# Fitting a nanobody to a D15 domain-containing protein

The site on this Triticeae bacterial surface antigen (D15) domain-containing protein poses a problem of mixed chemistry. Its strands and adjoining loops set hydrophobic side chains among charged and polar ones, so a binder has to cover greasy surface without leaving buried polar groups unpaired. Every structure here is computed, and every effect on binding is a judgment from the modelled interface, not a measurement.

Target sequence: MVIAAVVCHSGSRGVNLSRLSLGVEINEPTTSKWTSGTSVKFEHIRPVNNDGRSIARDHEGFPLTCSGNLHDNMIILKQESGYADVKDNSFLRVNFQMEQGLPLVPKSLTFNRVKCAVSKGIKLGPTFLVTSLTGGSIVGDMAPYQAFAIGGLGSVRGYGEGAVGSGRLCLIGNCEYTVPLAKNLEGSLFMDCGSDLGSARHVPGNPALRQGKPGFGVGFGYGVHFNTDIGQIRVDYAMNAFSRKTFYFSINTGGAGS

Starting nanobody: QVQLVESGGGLVQAGGTLKLSCAASGSIQQLDIMAWYRQAPGKQRELVASININGGIFYADSVKGRFTISKDNAENTLYLRMNSLKPEDTAVYYCKATSNMFGEPKDYWGQGTQVTVSS

Numbering runs sequentially along each chain, not by an antibody scheme. CDR1, CDR2 and CDR3 are the nanobody's binding loops. Each design is built from and compared with the working design, the best one so far.

## S27T + Q29L

S27T + Q29L, compared with the starting nanobody, is predicted to preserve affinity. In CDR1, T27 keeps serine's hydrogen bond to the backbone of target S32 and adds packing against target S32 and K33. L29 rests on target A84 and V86 as glutamine does, but cannot hydrogen-bond to the V86 backbone. Gain and loss may cancel, and neither change is kept.

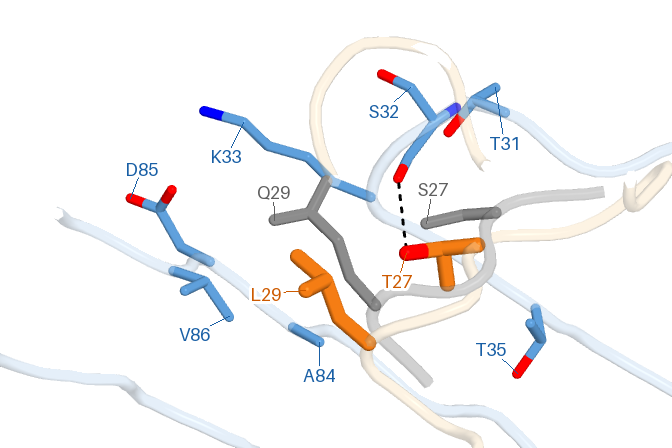
S27T and Q29L near target S32, K33, A84 and V86, with old side chains gray, new ones orange and target residues blue. In every panel, a dashed line is a polar contact in that particular model; the text goes by what most predictions agree on, which may be fewer bonds.

## I53L + E104M

Calculations indicate that I53L + E104M is roughly neutral toward complex formation. In CDR2, leucine covers target V86 and F91 just as its isomer isoleucine does. Position 104 in CDR3 has no lasting contact as either glutamate or methionine, and binder Q1 leaves target N27. The working design stays as it is.

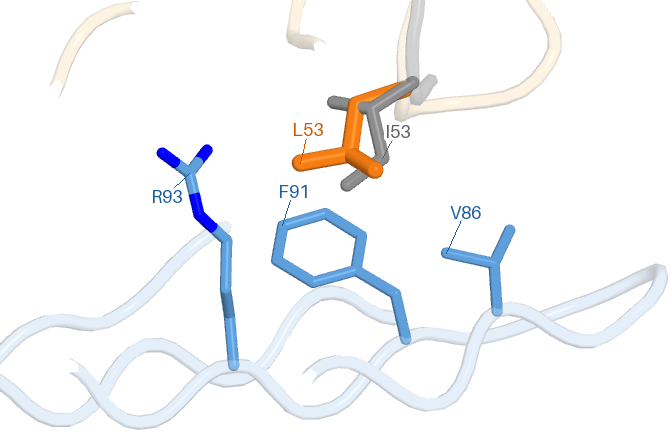
I53L beside target V86, F91 and R93.

## I33T + N54T

Versus the working design, the I33T + N54T variant is predicted to be the stronger binder. I33 in CDR1 only grazes the target's C-terminal stretch around N252 and G255, and T33 makes no steady contact. In CDR2, T54 lies against target F128, as asparagine does. These contacts do not explain the gain or show which change supplies it. Both are carried forward.

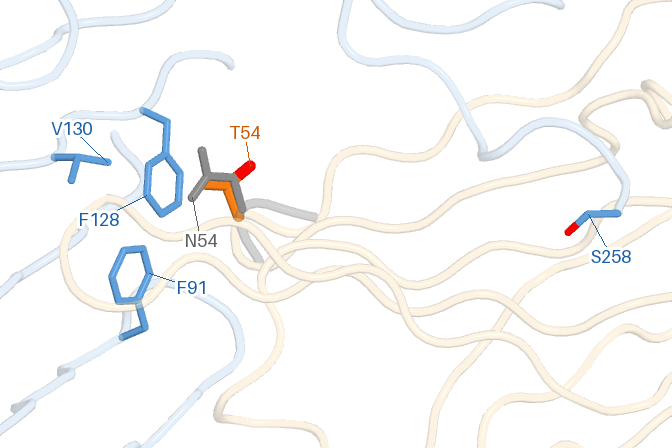
N54T with target F91, F128 and V130.

## S27L + F58E

The S27L + F58E variant is expected to bind about as well as the working design. Binder L27 trades the hydrogen bond to target S32 for packing on target K33, W34 and T35. In CDR2, F58 lies on target N184, N227 and T228, whereas E58 only brushes N184 and N227. New CDR1 packing may offset this and other lost contacts. Neither change is kept.

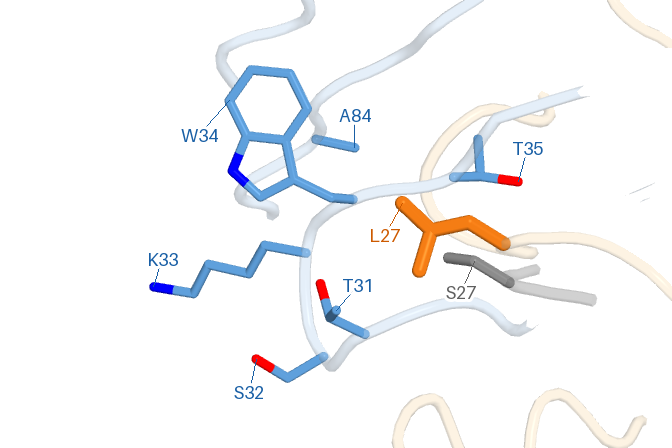
S27L alongside target S32, K33, W34 and T35.

## I53M + F102G

I53M + F102G is predicted to reduce affinity sharply, and no reliable complex emerges. In the working design, I53 contacts target V86, F91 and R93, while F102 in CDR3 spans the target strand segments N95 to Q97 and K115 to A117. Glycine removes that ring entirely and loosens the loop, a plausible cause, though M53 may contribute. The pair is dropped.

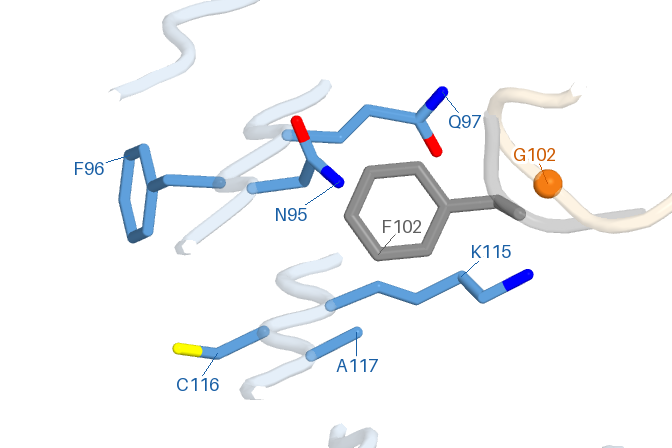
F102G laid onto the earlier pose, with target N95 to Q97 and K115 to A117.

## I53T + T54M

Calculations indicate that I53T + T54M disfavors complex formation. Binder T53 still touches target V86 and F91 but no longer R93. M54 leaves target F128 for N89, S90, F91, I122 and K123, and its backbone hydrogen-bonds to K123. Meanwhile, binder S27 and Q29 lose their hydrogen bonds to the target S32 backbone. The new contacts apparently do not repay these losses and a more polar residue on a hydrophobic patch. The working design keeps I53 and T54.

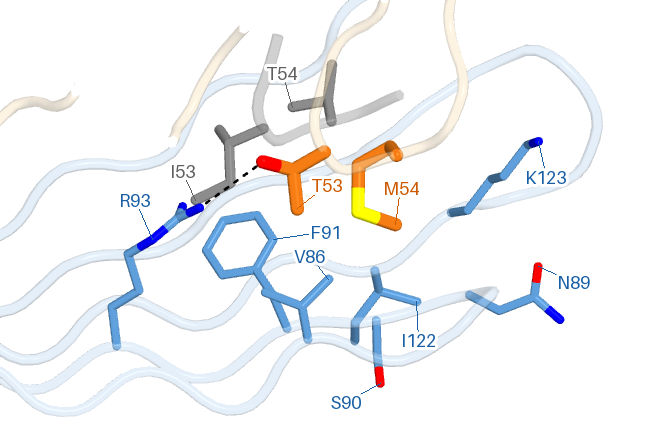
I53T and T54M among target V86, N89, F91, R93, I122 and K123.

## I53K + F102Y

Versus the working design, the I53K + F102Y variant is computed to be a far weaker binder. It cannot be placed with confidence, so its contacts are unknown. Lysine would bring positive charge to where I53 meets target V86, F91 and the positive R93. Tyrosine keeps the F102 ring but adds a hydroxyl that may not fit against the strands. Either could be responsible, and neither is kept.

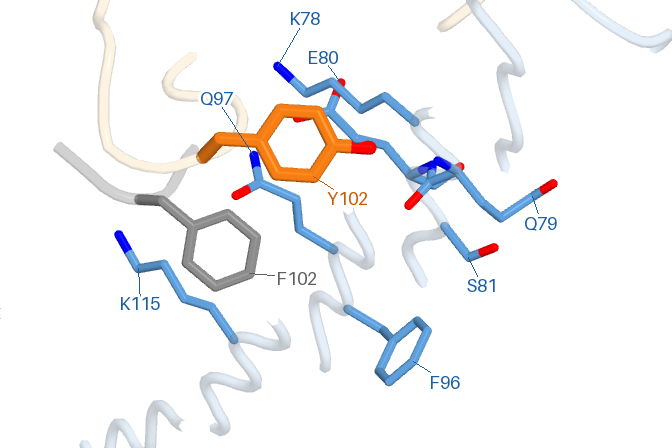
F102Y laid onto the earlier pose, near target E80, F96, Q97 and K115.

## T54E + F102H

The T54E + F102H variant is expected to bind much worse, and it has no dependable modelled pose. Glutamate puts a charge where binder T54 meets the ring of target F128. Histidine offers a smaller, more polar ring to the target strands that F102 covers. Both plausibly weaken nonpolar packing, and both are set aside.

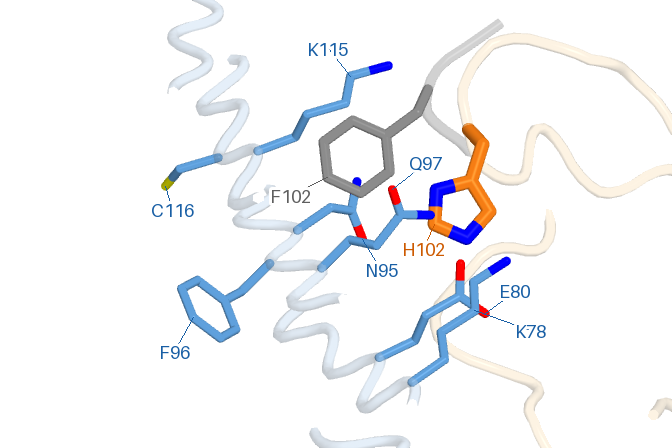
F102H laid onto the earlier pose, near target N95, F96, Q97 and K115.

## G26S + D32A

G26S + D32A is predicted to reduce affinity greatly, leaving the binding geometry uncertain. D32 in CDR1 forms a salt bridge with target R93, which alanine cannot make. Binder G26 only skims target T30, although replacing a glycine can restrict a loop's shape. The missing charge pair is the more direct explanation, but it is not tested alone. The working design is unchanged.

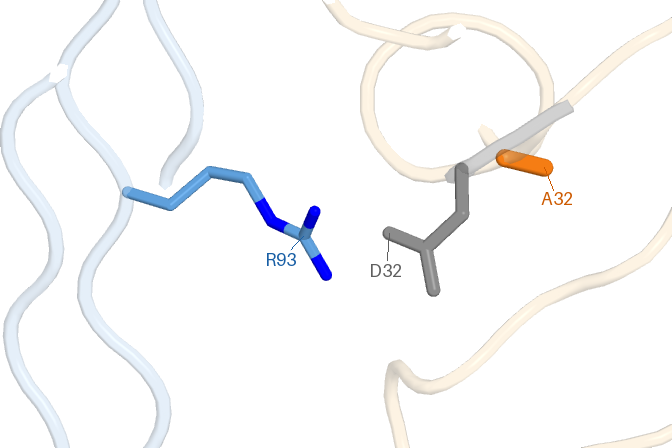
D32A laid onto the earlier pose, with target R93.

## T98H + M101I

Calculations indicate that T98H + M101I favors complex formation. In CDR3, T98 has no steady partner, while the larger H98 reaches target G254. I101 keeps methionine's contact with target N95 and gives up target E80. Elsewhere, binder Q30 gains a hydrogen bond to target N95, and binder E104 a salt bridge to target K115. The pair may seat the loops so that existing polar groups find partners. Both changes are carried forward.

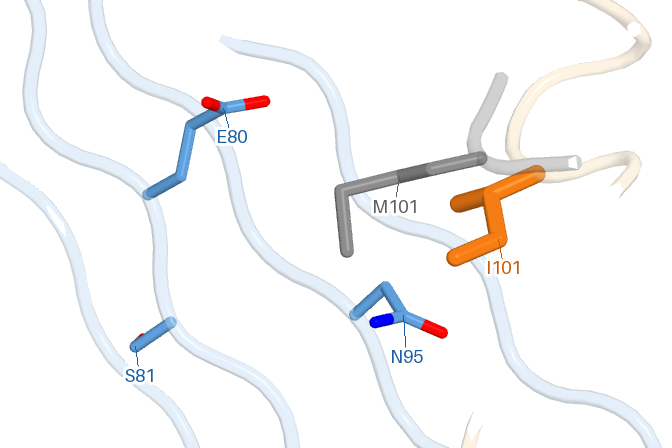
M101I next to target E80, S81 and N95.

## N52K + G56S

Versus the working design, the N52K + G56S variant is modelled as the stronger binder. Neither original CDR2 residue holds a target contact. Now K52 forms a salt bridge with target E186, and S56 hydrogen-bonds to the same residue. A positive charge and a hydroxyl both suit a carboxylate, which probably underlies the gain. In the binder framework, R45 also picks up target G254, and L47 meets target N227. Both changes join the working design.

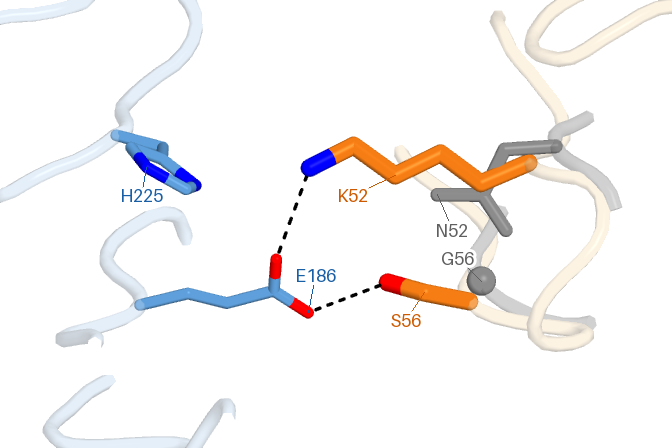
N52K and G56S with target E186 and H225.

## L31F + S50D

The L31F + S50D variant is expected to bind about equally well. Binder position 31 hardly reaches target R93 as either leucine or phenylalanine. In CDR2, D50 loses serine's hydrogen bond to target Q232 and only grazes target N227. That bond seems dispensable here, though a new one from the binder Q1 backbone to target E25 may compensate. Neither change is kept.

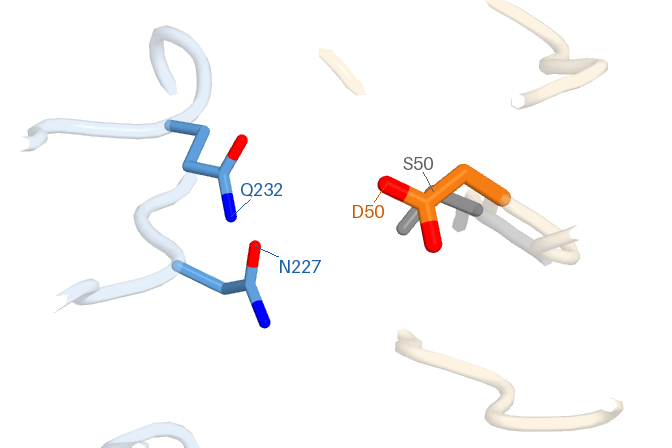
S50D near target N227 and Q232.

## S27G + F58H

S27G + F58H is predicted to leave affinity about where it is. Binder G27 gives up the hydrogen bond to target S32, while framework N76 gains one to the target T31 backbone. Binder H58 stays against target N227 and replaces phenylalanine's packing on target N184 with a hydrogen bond. A polar ring appears acceptable beside these amides. The working design stays.

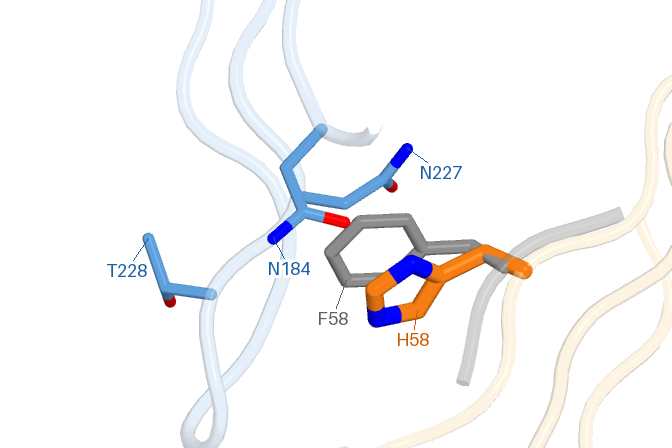
F58H beside target N184, N227 and T228.

## I53E + F102E

Calculations indicate that I53E + F102E strongly disfavors complex formation, with no trustworthy pose. Carboxylates replace the hydrophobic side chains covering target V86 and F91 and the target strands around F96 and C116. Target R93 and K115 offer positive charge nearby, but that apparently does not repay the lost packing and the cost of stripping water from glutamate. The pair is dropped.

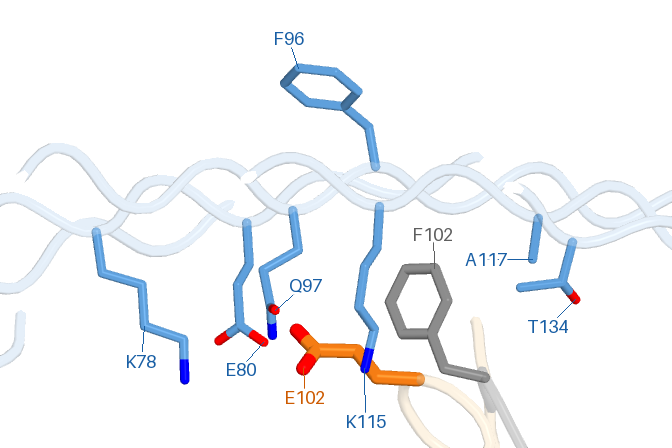
F102E laid onto the earlier pose, near target E80, F96, Q97, K115 and A117.

## S27Y + K52R

Versus the working design, the S27Y + K52R variant is predicted to be a much weaker binder. The nanobody shifts on the target. R52 keeps lysine's charge but loses the salt bridge to target E186, only brushing target N227, Q232 and N252. Y27 exchanges the hydrogen bond to target S32 for packing on target T30 and T35, and framework Y37 and R45 lose contacts with target G254. Either bulkier side chain could drive the shift. Neither is kept.

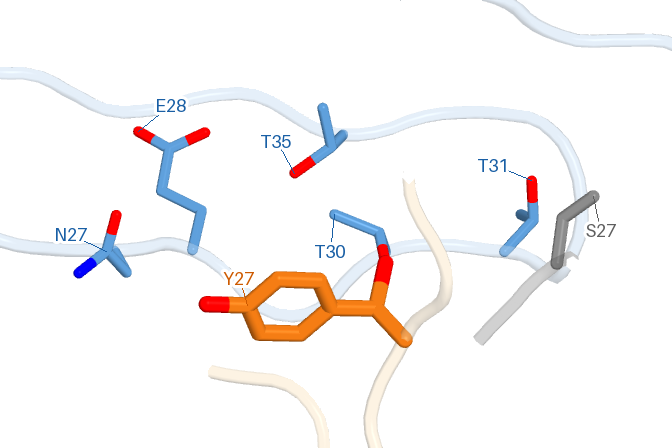
S27Y, with the old binder laid onto the new pose, near target N27, T30 and T35.

## F58Y + D107Y

The F58Y + D107Y variant is expected to bind about as well as the working design. Binder Y58 rests on target N184 and N227 just as phenylalanine does. In CDR3, D107 scarcely meets target N252, whereas Y107 lies against N252 and S258. The added contact may be worth little because a chain end tends to be mobile. Neither change is carried forward.

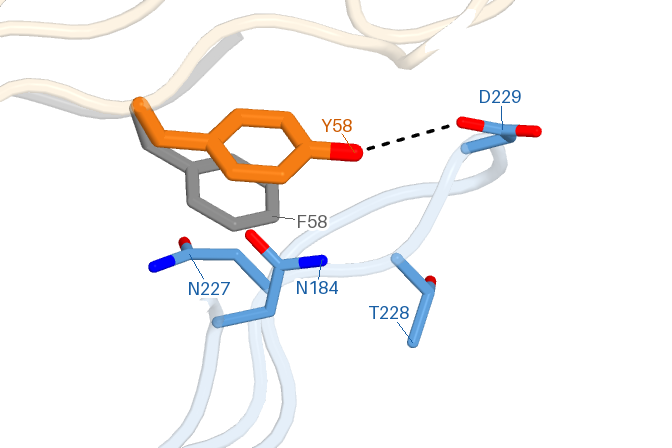
F58Y with target N184, N227, T228 and D229.

## S27T + Q29L on the updated working design

S27T + Q29L is now predicted to reduce affinity. Binder T27 retains the hydrogen bond to target S32 and touches target T35, which binder Q30 leaves. L29 contacts target K33, A84 and V86 but forfeits glutamine's hydrogen bonds to the target backbone at S32 and V86. In the starting nanobody, Q29 lacks the S32 bond, so it may now have more to lose. S27 and Q29 stay.

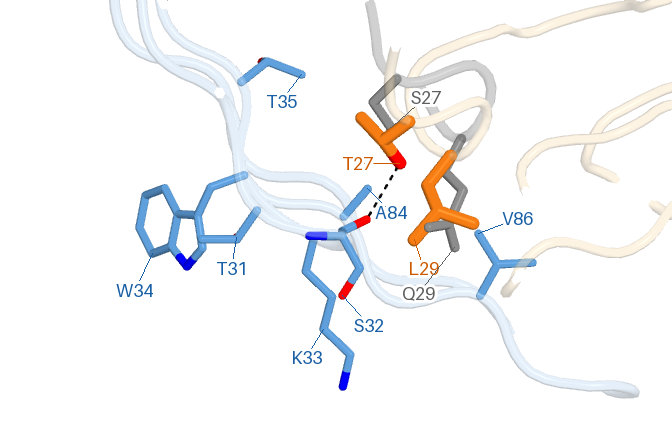
S27T and Q29L near target S32, K33, T35, A84 and V86.

## The resulting nanobody

The best design carries I33T + N52K + N54T + G56S + T98H + M101I. It is predicted to bind far better than the starting nanobody, and its interface is modelled with confidence.

Final sequence: QVQLVESGGGLVQAGGTLKLSCAASGSIQQLDTMAWYRQAPGKQRELVASIKITGSIFYADSVKGRFTISKDNAENTLYLRMNSLKPEDTAVYYCKAHSNIFGEPKDYWGQGTQVTVSS

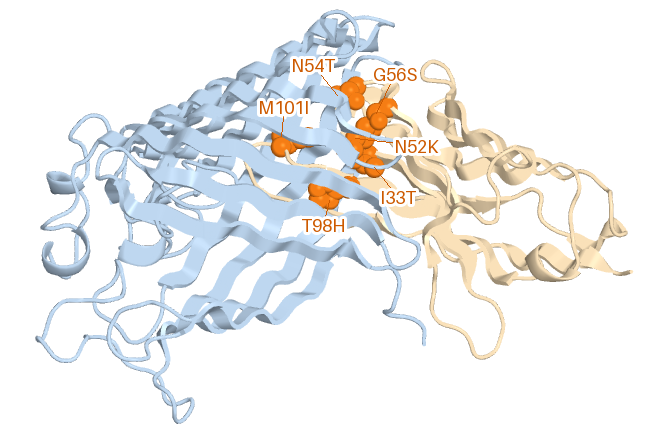
The whole final complex, with the target pale blue, the binder pale orange and side chains that differ from the start as orange spheres.

## What this target wants from a binder

The predictions favor hydrophobic anchors with well-matched polar groups around them. The likely anchors are binder F102, across the target strands at F96 and C116, and binder I53, on target V86 and F91, where leucine also appears acceptable. Binder T54 sits on target F128, H98 on target G254 and I101 on target N95. Because changes come in pairs, individual roles remain inferences.

The favored charge pairs are binder D32 with target R93, binder E104 with target K115, and binder K52 with target E186, supported by the binder's S56 hydroxyl. Glutamines at binder positions 29 and 30 combine packing with hydrogen bonds to the target backbone, while framework Y37, R45 and W109 gather around target G254.

Binder positions 27 and 58 tolerate several side chains without a clear predicted gain. The predictions argue against charged or polar residues at 53, replacing F102, removing the D32 charge, and assuming that arginine can stand in for K52. They give little reward for extra packing bought at the expense of an established hydrogen bond or salt bridge.